The target is a YhcH/YjgK/YiaL family protein from Brachyspira. The binding site covers its N-terminal strand, the following loop, and a neighboring stretch from later in the chain.

Target sequence: MILKPIKSEFNQNFHDTIWKAKNYIREHYEELKKLPNGKHLLDKEICEGAFINVTEYDNKDNPPWESHLKYVDVQIIFEGSEDFIIANTSTLKPKTYDEASDYHDWEGEGTLRLTLSQGEMLILLPYDAHRVGLPPKSGKNHVKKAIVKVPYKD

Starting sequence of the 68-residue minibinder: MSPVLRPVGPDIEGFRLEGDYLVVEYEDKNGVEREQRIKLSDYSPAEQQKLLDESIQLMRDAWRRKNQ

Modelled complex:
């Protein structure tokens, strides 16, 4: 997984499509904050095959382990903040994969925890299992966020 | 042992978890981009968390300074 400020540079040679999505987010952040909840398609000229899920919720006490095989998550916060617990999938016991939702669940005891805040971007690759939406140390709050789904290809 | 993150240079640009490694990206005193790589399995879970917390705080402090 990668954590960077939205305004920072990203190495295009690492992953071209993630680089395009990051540049779009950096240039359009304030416009993205105004999007209604739900799925929004990105222009093919910007980032082919990518889409944006906008959602909001109160922090969660016990979210499940999840990962995604077809898409990389580029997660950004519009309102509030939330904690993630992150583990490499190699350290967890696999459960099931739902191809339609691109949702893989896991069992395990990973403990590495971080807060995602406004102005920051969290990139979750297929090997980055995560528990999302936990309360930050500052206390429970309401989160509004976008998850930019970027097609993962070798 | 309680490891302490000691990047060379004033600015941390970001970090990543890559396999068994915490990788901290920074700019050295000459403006050259560098990486510090820390093998997480060399440390206890508590020490790993401390390394992560410190890298995040250094990144946020550096970006706060850049945006003043």
């Amino acid at each position: 997984m990668i954590l960077k400020p939205i305004k920072s540079e990203f190495n295009q040679n690492f992953h071209d499509t993630i680089w395009k999505a990051k540049n779009y987010i950096r240039e359009h952040y304030e416009e993205l904050k105004k999007l209604p909840n739900g799925k929004h398609l990105l222009d093919k000229e910007i980032c082919e095959g990518a889409f944006i899920n906008v959602t909001e919720y109160d922090n969660k006490d016990n979210p499940p382990w999840e990962s995604h095989l077809k898409y990389v998550d580029v997660q950004i916060i519009f309102e509030g903040s939330e904690d993630f617990i992150i583990a490499n999938t190699s350290t967890l016991k696999p459960k099931t994969y739902d191809e339609a939702s691109d949702y893989h669940d896991w069992e395990g005891e990973g403990t590495l925890r971080l807060t995602l805040s406004q102005g920051e971007m969290l990139i979750l690759l297929p090997y980055d299992a995560h528990r999302v939406g936990l309360p930050p140390k500052s206390g429970k709050n309401h989160v509004k966020k976008a998850i930019v789904k970027v097609p993962y290809k070798d | 042992m309680s490891p302490v993150l000691r990047p060379v240079g004033p600015d941390i640009e970001g970090f990543r978890l890559e396999g068994d490694y915490l990788v901290v990206e920074y700019e050295d005193k000459n403006g050259v981009e560098r990486e510090q790589r820390i093998k997480l399995s060399d440390y206890s879970p508590a020490e790993q968390q401390k390394l992560l917390d410190e890298s995040i705080q250094l990144m946020r402090d550096a970006w706060r300074r850049k945006n003043q």

All structures and binding effects described here are predicted by computation, and none has been measured.

In the starting model, the binder's first strand pairs with the target's N-terminal strand through backbone hydrogen bonds, from Phe15 to target Leu3 and from Leu17 to target Met1. The binder's helix lies alongside. Each mutant is made from the parent sequence, meaning the best design so far, and is compared with it. Residues belong to the binder unless marked as the target's.

What happens with Gly14 to Ile, Arg16 to Met, Gln48 to Met and Gln49 to Phe?

Prediction: The predicted effect is strongly negative. In the parent sequence, Arg16 on the first strand rests against target Ile2, and Gln49 on the helix hydrogen-bonds to the backbone of target Arg113, which a Phe side chain cannot do. The mutant cannot be placed reliably on the target, so the cause stays unclear.

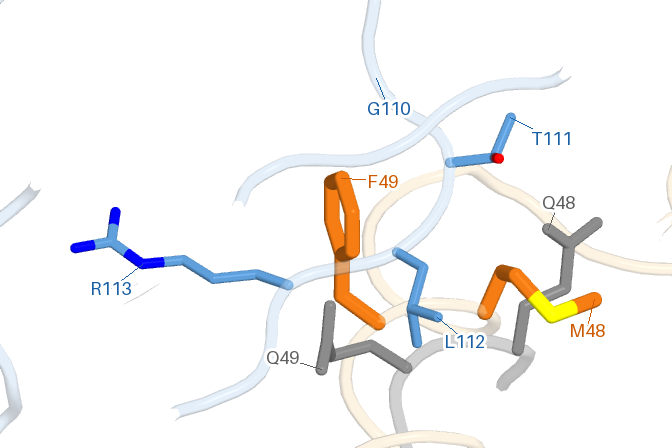
Gln49 to Phe and Gln48 to Met beside target Thr111, Leu112 and Arg113, with old side chains gray, new ones orange and target residues blue. Only one of the repeated predictions is pictured each time, with dashes for its possible hydrogen bonds; some don't hold up in repeat predictions, and the text doesn't count them.

What does Val4 to Ala do?

Prediction: Predicted affinity is higher, and this mutant becomes the parent sequence. Neither side chain at this loop position makes lasting contact with the target, so the contacts do not explain the gain.

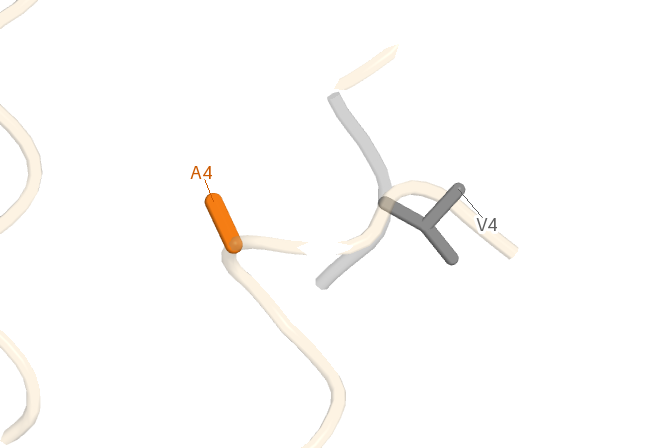
Val4 to Ala, with the old binder laid onto the new pose and no target residue close enough to draw.

How do Phe15 to Lys and Arg16 to Gly fare?

Prediction: The pair comes out behind in the prediction. Lys15 loses both the packing against target Met1 and Leu3 and the backbone bond to the latter, while Gly16 gives up target Ile2. The salt bridge to target Lys4 passes from Glu25 to Glu13. Looser strand pairing is a likely cause.

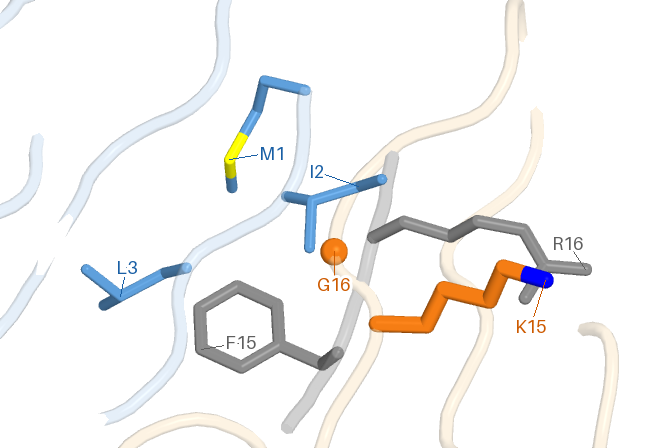
Phe15 to Lys and Arg16 to Gly beside target Met1, Ile2 and Leu3.

What follows from Arg16 to Lys, Ile56 to His, Met59 to Arg and Arg60 to Lys?

Prediction: Together they are predicted to be harmful. Lys16 still meets target Ile2, and His56 adds a hydrogen bond to target Glu120. However, Arg59 leaves target Leu3, and Lys60 loses arginine's salt bridge to target Glu120 and its bond to the backbone of target Thr115. These helix losses probably outweigh the new bond.

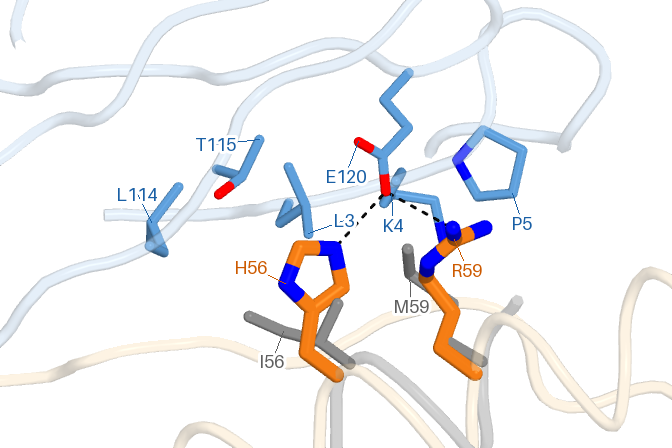
Met59 to Arg and Ile56 to His near target Leu3, Pro5, Leu114 and Glu120.

What about Gly14 to Met with Glu25 to Tyr?

Prediction: Predicted affinity is about the same, and the parent sequence stays. Met14 reaches target Lys4, Phe10, Gln12 and Phe14. On the second strand, Tyr25 trades the salt bridge with target Lys4 for contact with target Phe10 and Gln12. The added packing may simply offset the lost charge pair.

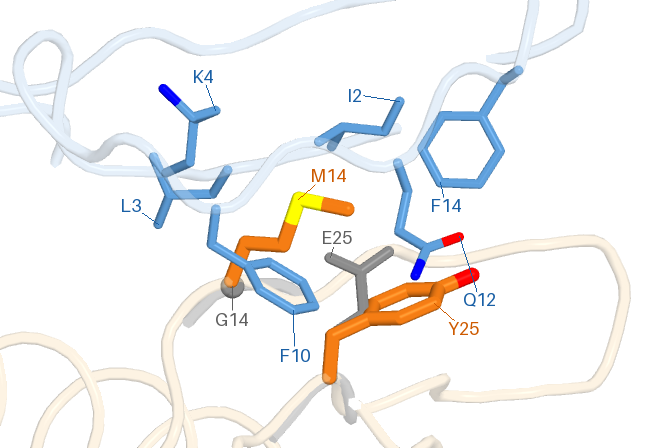
Gly14 to Met and Glu25 to Tyr near target Lys4, Phe10, Gln12 and Phe14.

What is the effect of Glu25 to Arg and Arg60 to Glu?

Prediction: Predicted affinity is far lower. These charge reversals remove the salt bridges to target Lys4 and Glu120, and the binder shifts. Glu60 now puts a negative charge near target Glu120, so repulsion plausibly adds to the loss.

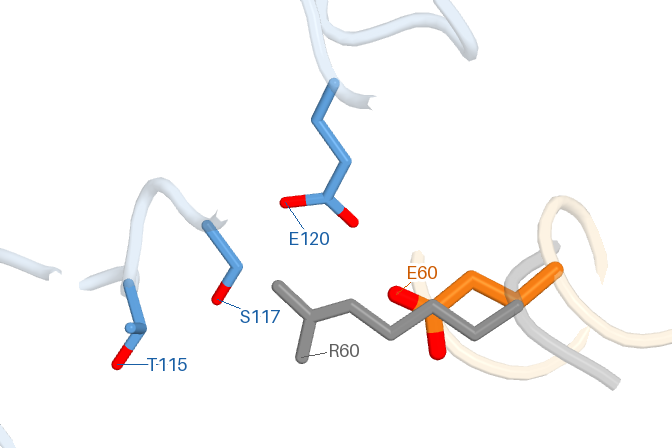
Arg60 to Glu beside target Thr115, Ser117 and Glu120.

How does Leu17 to Tyr fare?

Prediction: This mutation is predicted to be very harmful. Tyr17 keeps the backbone bond and packing with target Met1 and even reaches target Leu112, so the contacts alone do not explain it. A rigid ring with a polar hydroxyl may fit this nonpolar spot poorly.

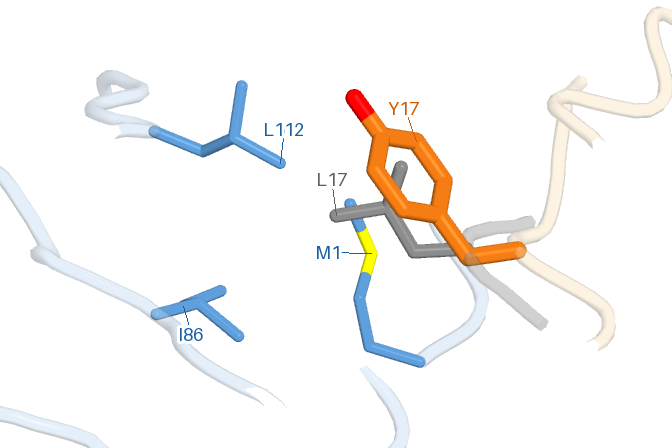
Leu17 to Tyr among target Met1, Ile86 and Leu112.

What happens with Arg16 to Gly and Ile56 to Met?

Prediction: The mutant comes out ahead in the prediction, and both mutations enter the parent sequence. Gly16 only grazes target Met1 and Ile2, position 56 moves its packing from target Leu3 to target Leu114, and Leu17 gains target Ile86 and Leu112. Better seating of Leu17 could explain the result, though neither mutation can be credited alone.

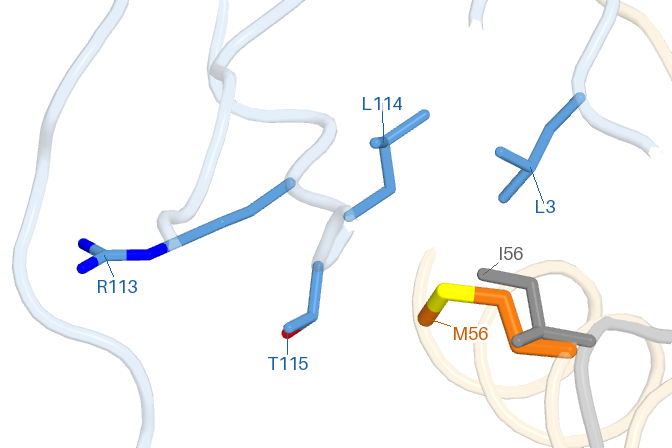
Ile56 to Met near target Leu3 and Leu114.

What comes of Glu13 to Ser, Glu18 to Tyr, Glu25 to Asp and Met59 to His?

Prediction: Predicted affinity is much lower. On the first strand, Ser13 swaps contact with target Phe10 for a backbone hydrogen bond to target Lys4, and Tyr18 meets target Ile2 and Phe14. But the shorter Asp25 loses the salt bridge to target Lys4, and His59 leaves target Leu3 and Pro5. Uncovering that nonpolar patch may be part of the cost.

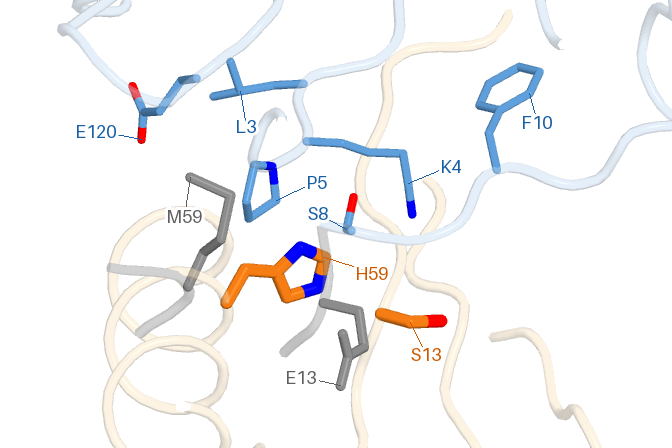
Met59 to His and Glu13 to Ser near target Leu3, Lys4, Pro5 and Phe10.

What do Leu17 to Phe and Gln48 to Val do?

Prediction: Their predicted effect is negative. Val48 gains packing against target Leu112, while Phe17 holds target Met1 and Leu112 but loses target Ile86. Taken with the Tyr mutant, this suggests that rings suit position 17 less well than leucine does.

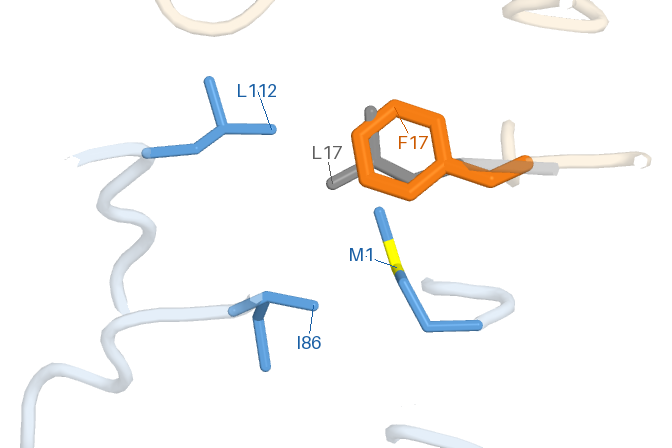
Leu17 to Phe among target Met1, Ile86 and Leu112.

What about Glu33 to Leu?

Prediction: It is predicted to be harmless, but is not carried forward. Glu33 on the third strand lies against target Phe10, whereas Leu33 makes no persistent contact, suggesting that this interaction contributes little.

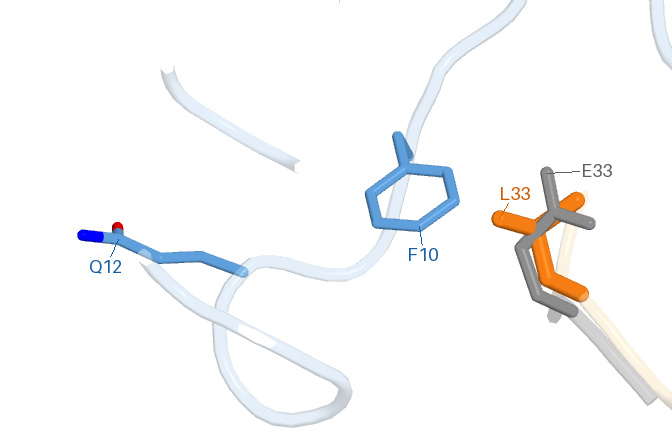
Glu33 to Leu near target Phe10 and Gln12.

How do Phe15 to Asp, Leu52 to Ser, Asp53 to Glu and Met56 to Arg fare?

Prediction: The mutant comes out far behind in the prediction. The binder sits differently, with Asp15 no longer paired to target Leu3, Ser52 only skimming target Leu112 and Leu114, and Glu53 without a stable partner. Arg56 bonds to target Thr115 and Glu120, but that apparently cannot replace the lost strand pairing and hydrophobic packing.

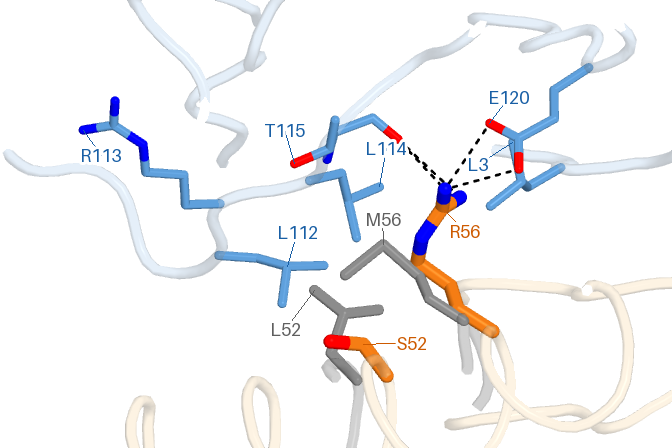
Met56 to Arg and Leu52 to Ser near target Leu3, Leu112, Leu114 and Glu120.

What follows from Gly16 to Asn and Asp53 to Arg?

Prediction: Predicted affinity is lower. Asn16 restores packing against target Ile2, while Arg53 on the helix loses aspartate's faint contact with target Arg113. A positive charge near that arginine may be unfavorable, but the contacts give no clear explanation.

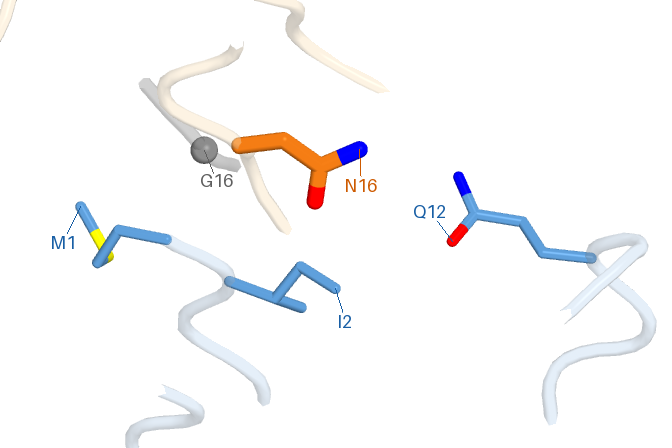
Gly16 to Asn beside target Met1, Ile2 and Gln12.

What is the effect of Ile12 to Val, Phe15 to Val, Gln49 to Ile and Met56 to Ile?

Prediction: The predicted effect is positive, and all four join the parent sequence. Val12 stays clear of the target in a loop. Val15 gives up the ring's packing but keeps the backbone bond to target Leu3. Ile49 exchanges its predecessor's contacts with target Arg113 for packing against target Thr111, and Ile56 touches target Leu3 as well as target Leu114. Valine's preference for strands and the helix's nonpolar contacts may both help, but their shares are unknown.

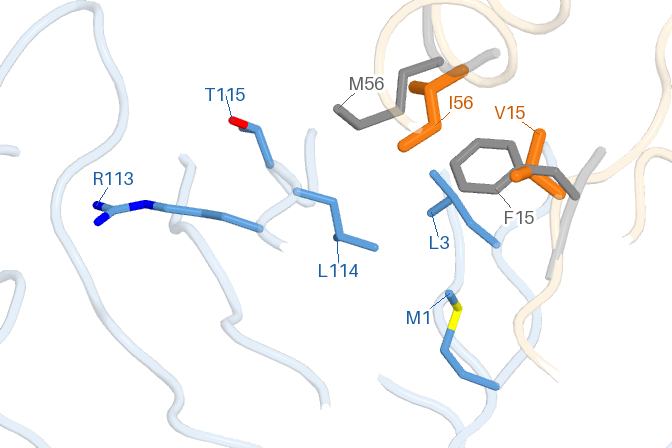
Phe15 to Val and Met56 to Ile near target Met1, Leu3 and Leu114.

What happens with Gln48 to Lys and Trp63 to Phe?

Prediction: The mutant comes out level in the prediction and is not kept. Position 48 remains at the fringe of target Leu112. Late in the helix, Phe63 still covers target Pro5 and Lys7 but misses target Ser8, and Ile49 loses target Thr111. A smaller ring seems sufficient here.

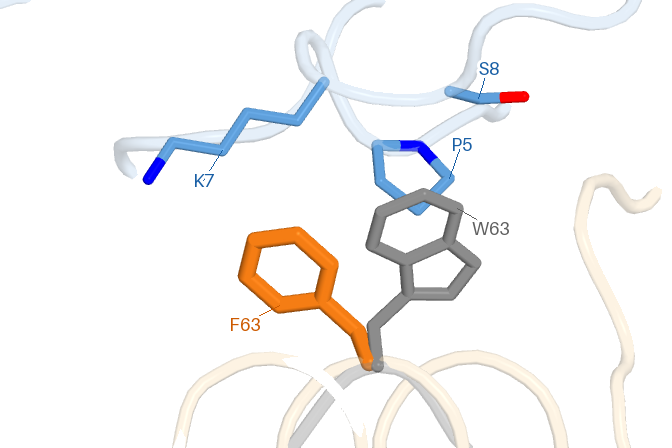
Trp63 to Phe beside target Pro5, Lys7 and Ser8.

What does Glu18 to Arg do?

Prediction: The predicted effect is neutral, leaving the parent sequence unchanged. Either side chain only brushes target Tyr127, which may be why its charge hardly matters.

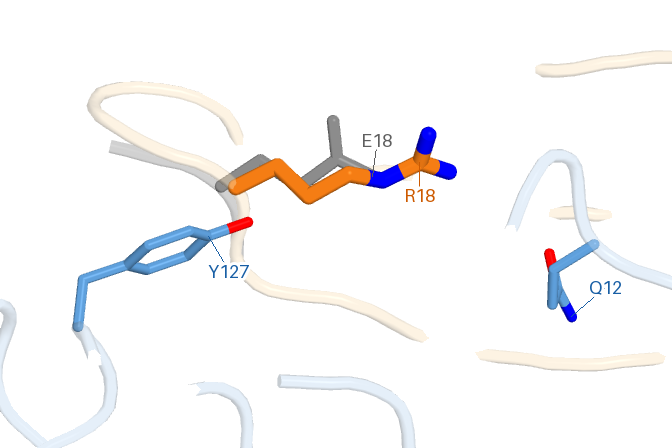
Glu18 to Arg near target Gln12 and Tyr127.

What comes of Leu17 to Ala, Glu18 to Lys, Leu52 to Ala and Arg60 to Lys?

Prediction: The combination is predicted to be very harmful. Lys18 stays peripheral, and Lys60 this time keeps the bonds to target Thr115 and Glu120. Ala17 holds target Met1 but loses target Leu112, which Ala52 still touches. Contacts with target Phe10, Asn13 and Thr111 disappear elsewhere. Shrinking both leucines probably leaves the hydrophobic interface underfilled.

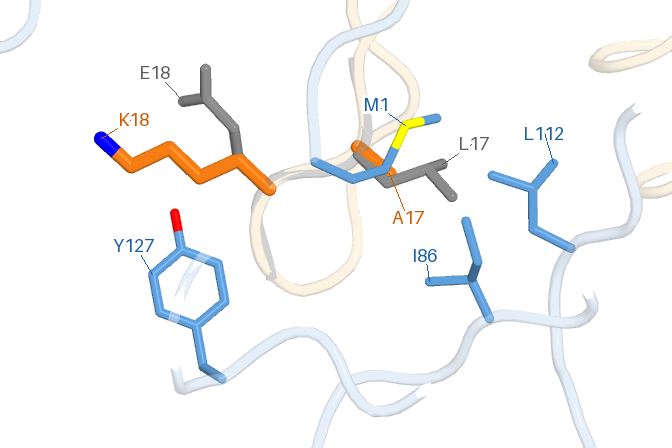
Leu17 to Ala and Glu18 to Lys near target Met1, Ile86, Leu112 and Tyr127.

What about Met59 to Ile with Arg60 to Ile?

Prediction: Predicted affinity is far lower. No dependable bound arrangement emerges, so only the old contacts offer clues. Ile60 cannot make arginine's polar bonds to target Thr115 and Glu120, and branched Ile59 may not span target Leu3, Lys4 and Pro5 as flexible methionine does.

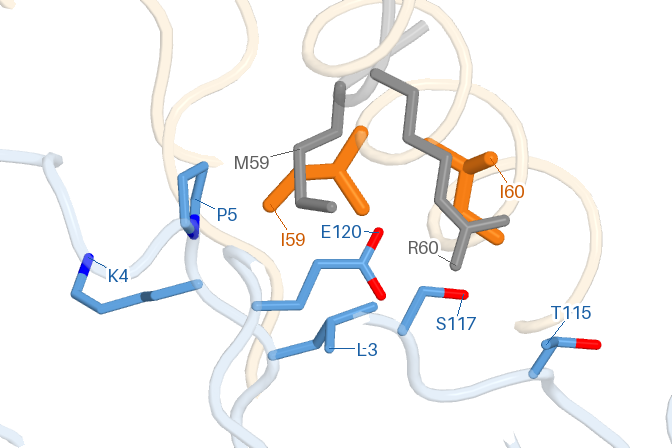
Met59 to Ile and Arg60 to Ile near target Leu3, Pro5, Thr115 and Glu120.

How does Glu27 to Asp fare?

Prediction: Predicted affinity is essentially unchanged, and the parent sequence stays. The shorter side chain on the second strand no longer reaches target Phe10. Glu33 also loses that residue, and Glu35 loses its hydrogen bond to target Asn13, so these contacts appear dispensable.

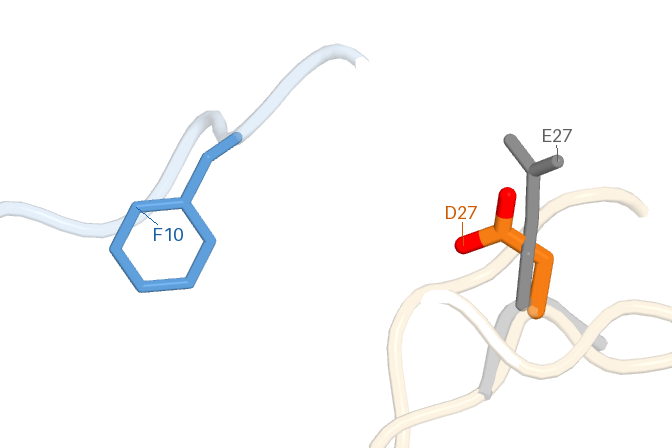
Glu27 to Asp beside target Phe10.

The best design overall comes out far ahead of the start in the prediction, with a confidently modelled interface. It carries Val4 to Ala, Ile12 to Val, Phe15 to Val, Arg16 to Gly and Gln49 to Ile, with position 56 back at Ile.

Final sequence: MSPALRPVGPDVEGVGLEGDYLVVEYEDKNGVEREQRIKLSDYSPAEQIKLLDESIQLMRDAWRRKNQ

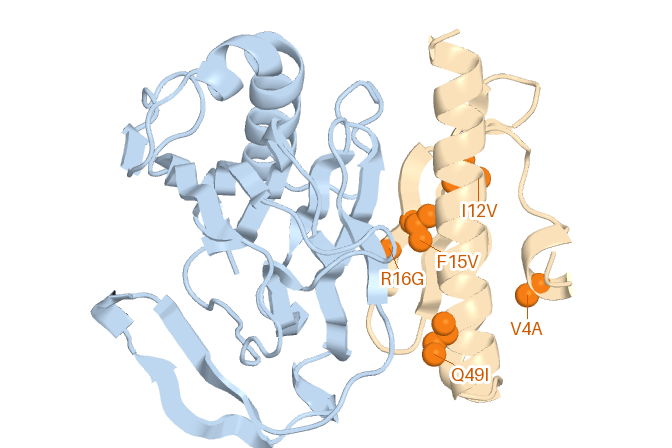
The final complex, with the target pale blue, the binder pale orange and side chains that differ from the start as orange spheres.

The predictions favor a binder whose first strand pairs with target Leu3 and Met1 through positions 15 and 17. Position 15 accepts nonpolar Val or Phe, position 17 does best with Leu, and Gly suffices between them. Along the helix, they favor nonpolar side chains: Leu52 against target Leu112, Ile or Met at 56 near target Leu3 and Leu114, Met59 across target Leu3 and Pro5, and an aromatic ring at 63. Arg60 adds a polar anchor to target Thr115 and Glu120. Most of these preferences are inferred from combined mutations, while single mutants suggest some freedom at positions 18, 27 and 33. The predictions disfavor charge at 15, rings at 17, shrinking the leucines at 17 and 52, polar replacements at 56 and 59, and a negative charge facing target Glu120.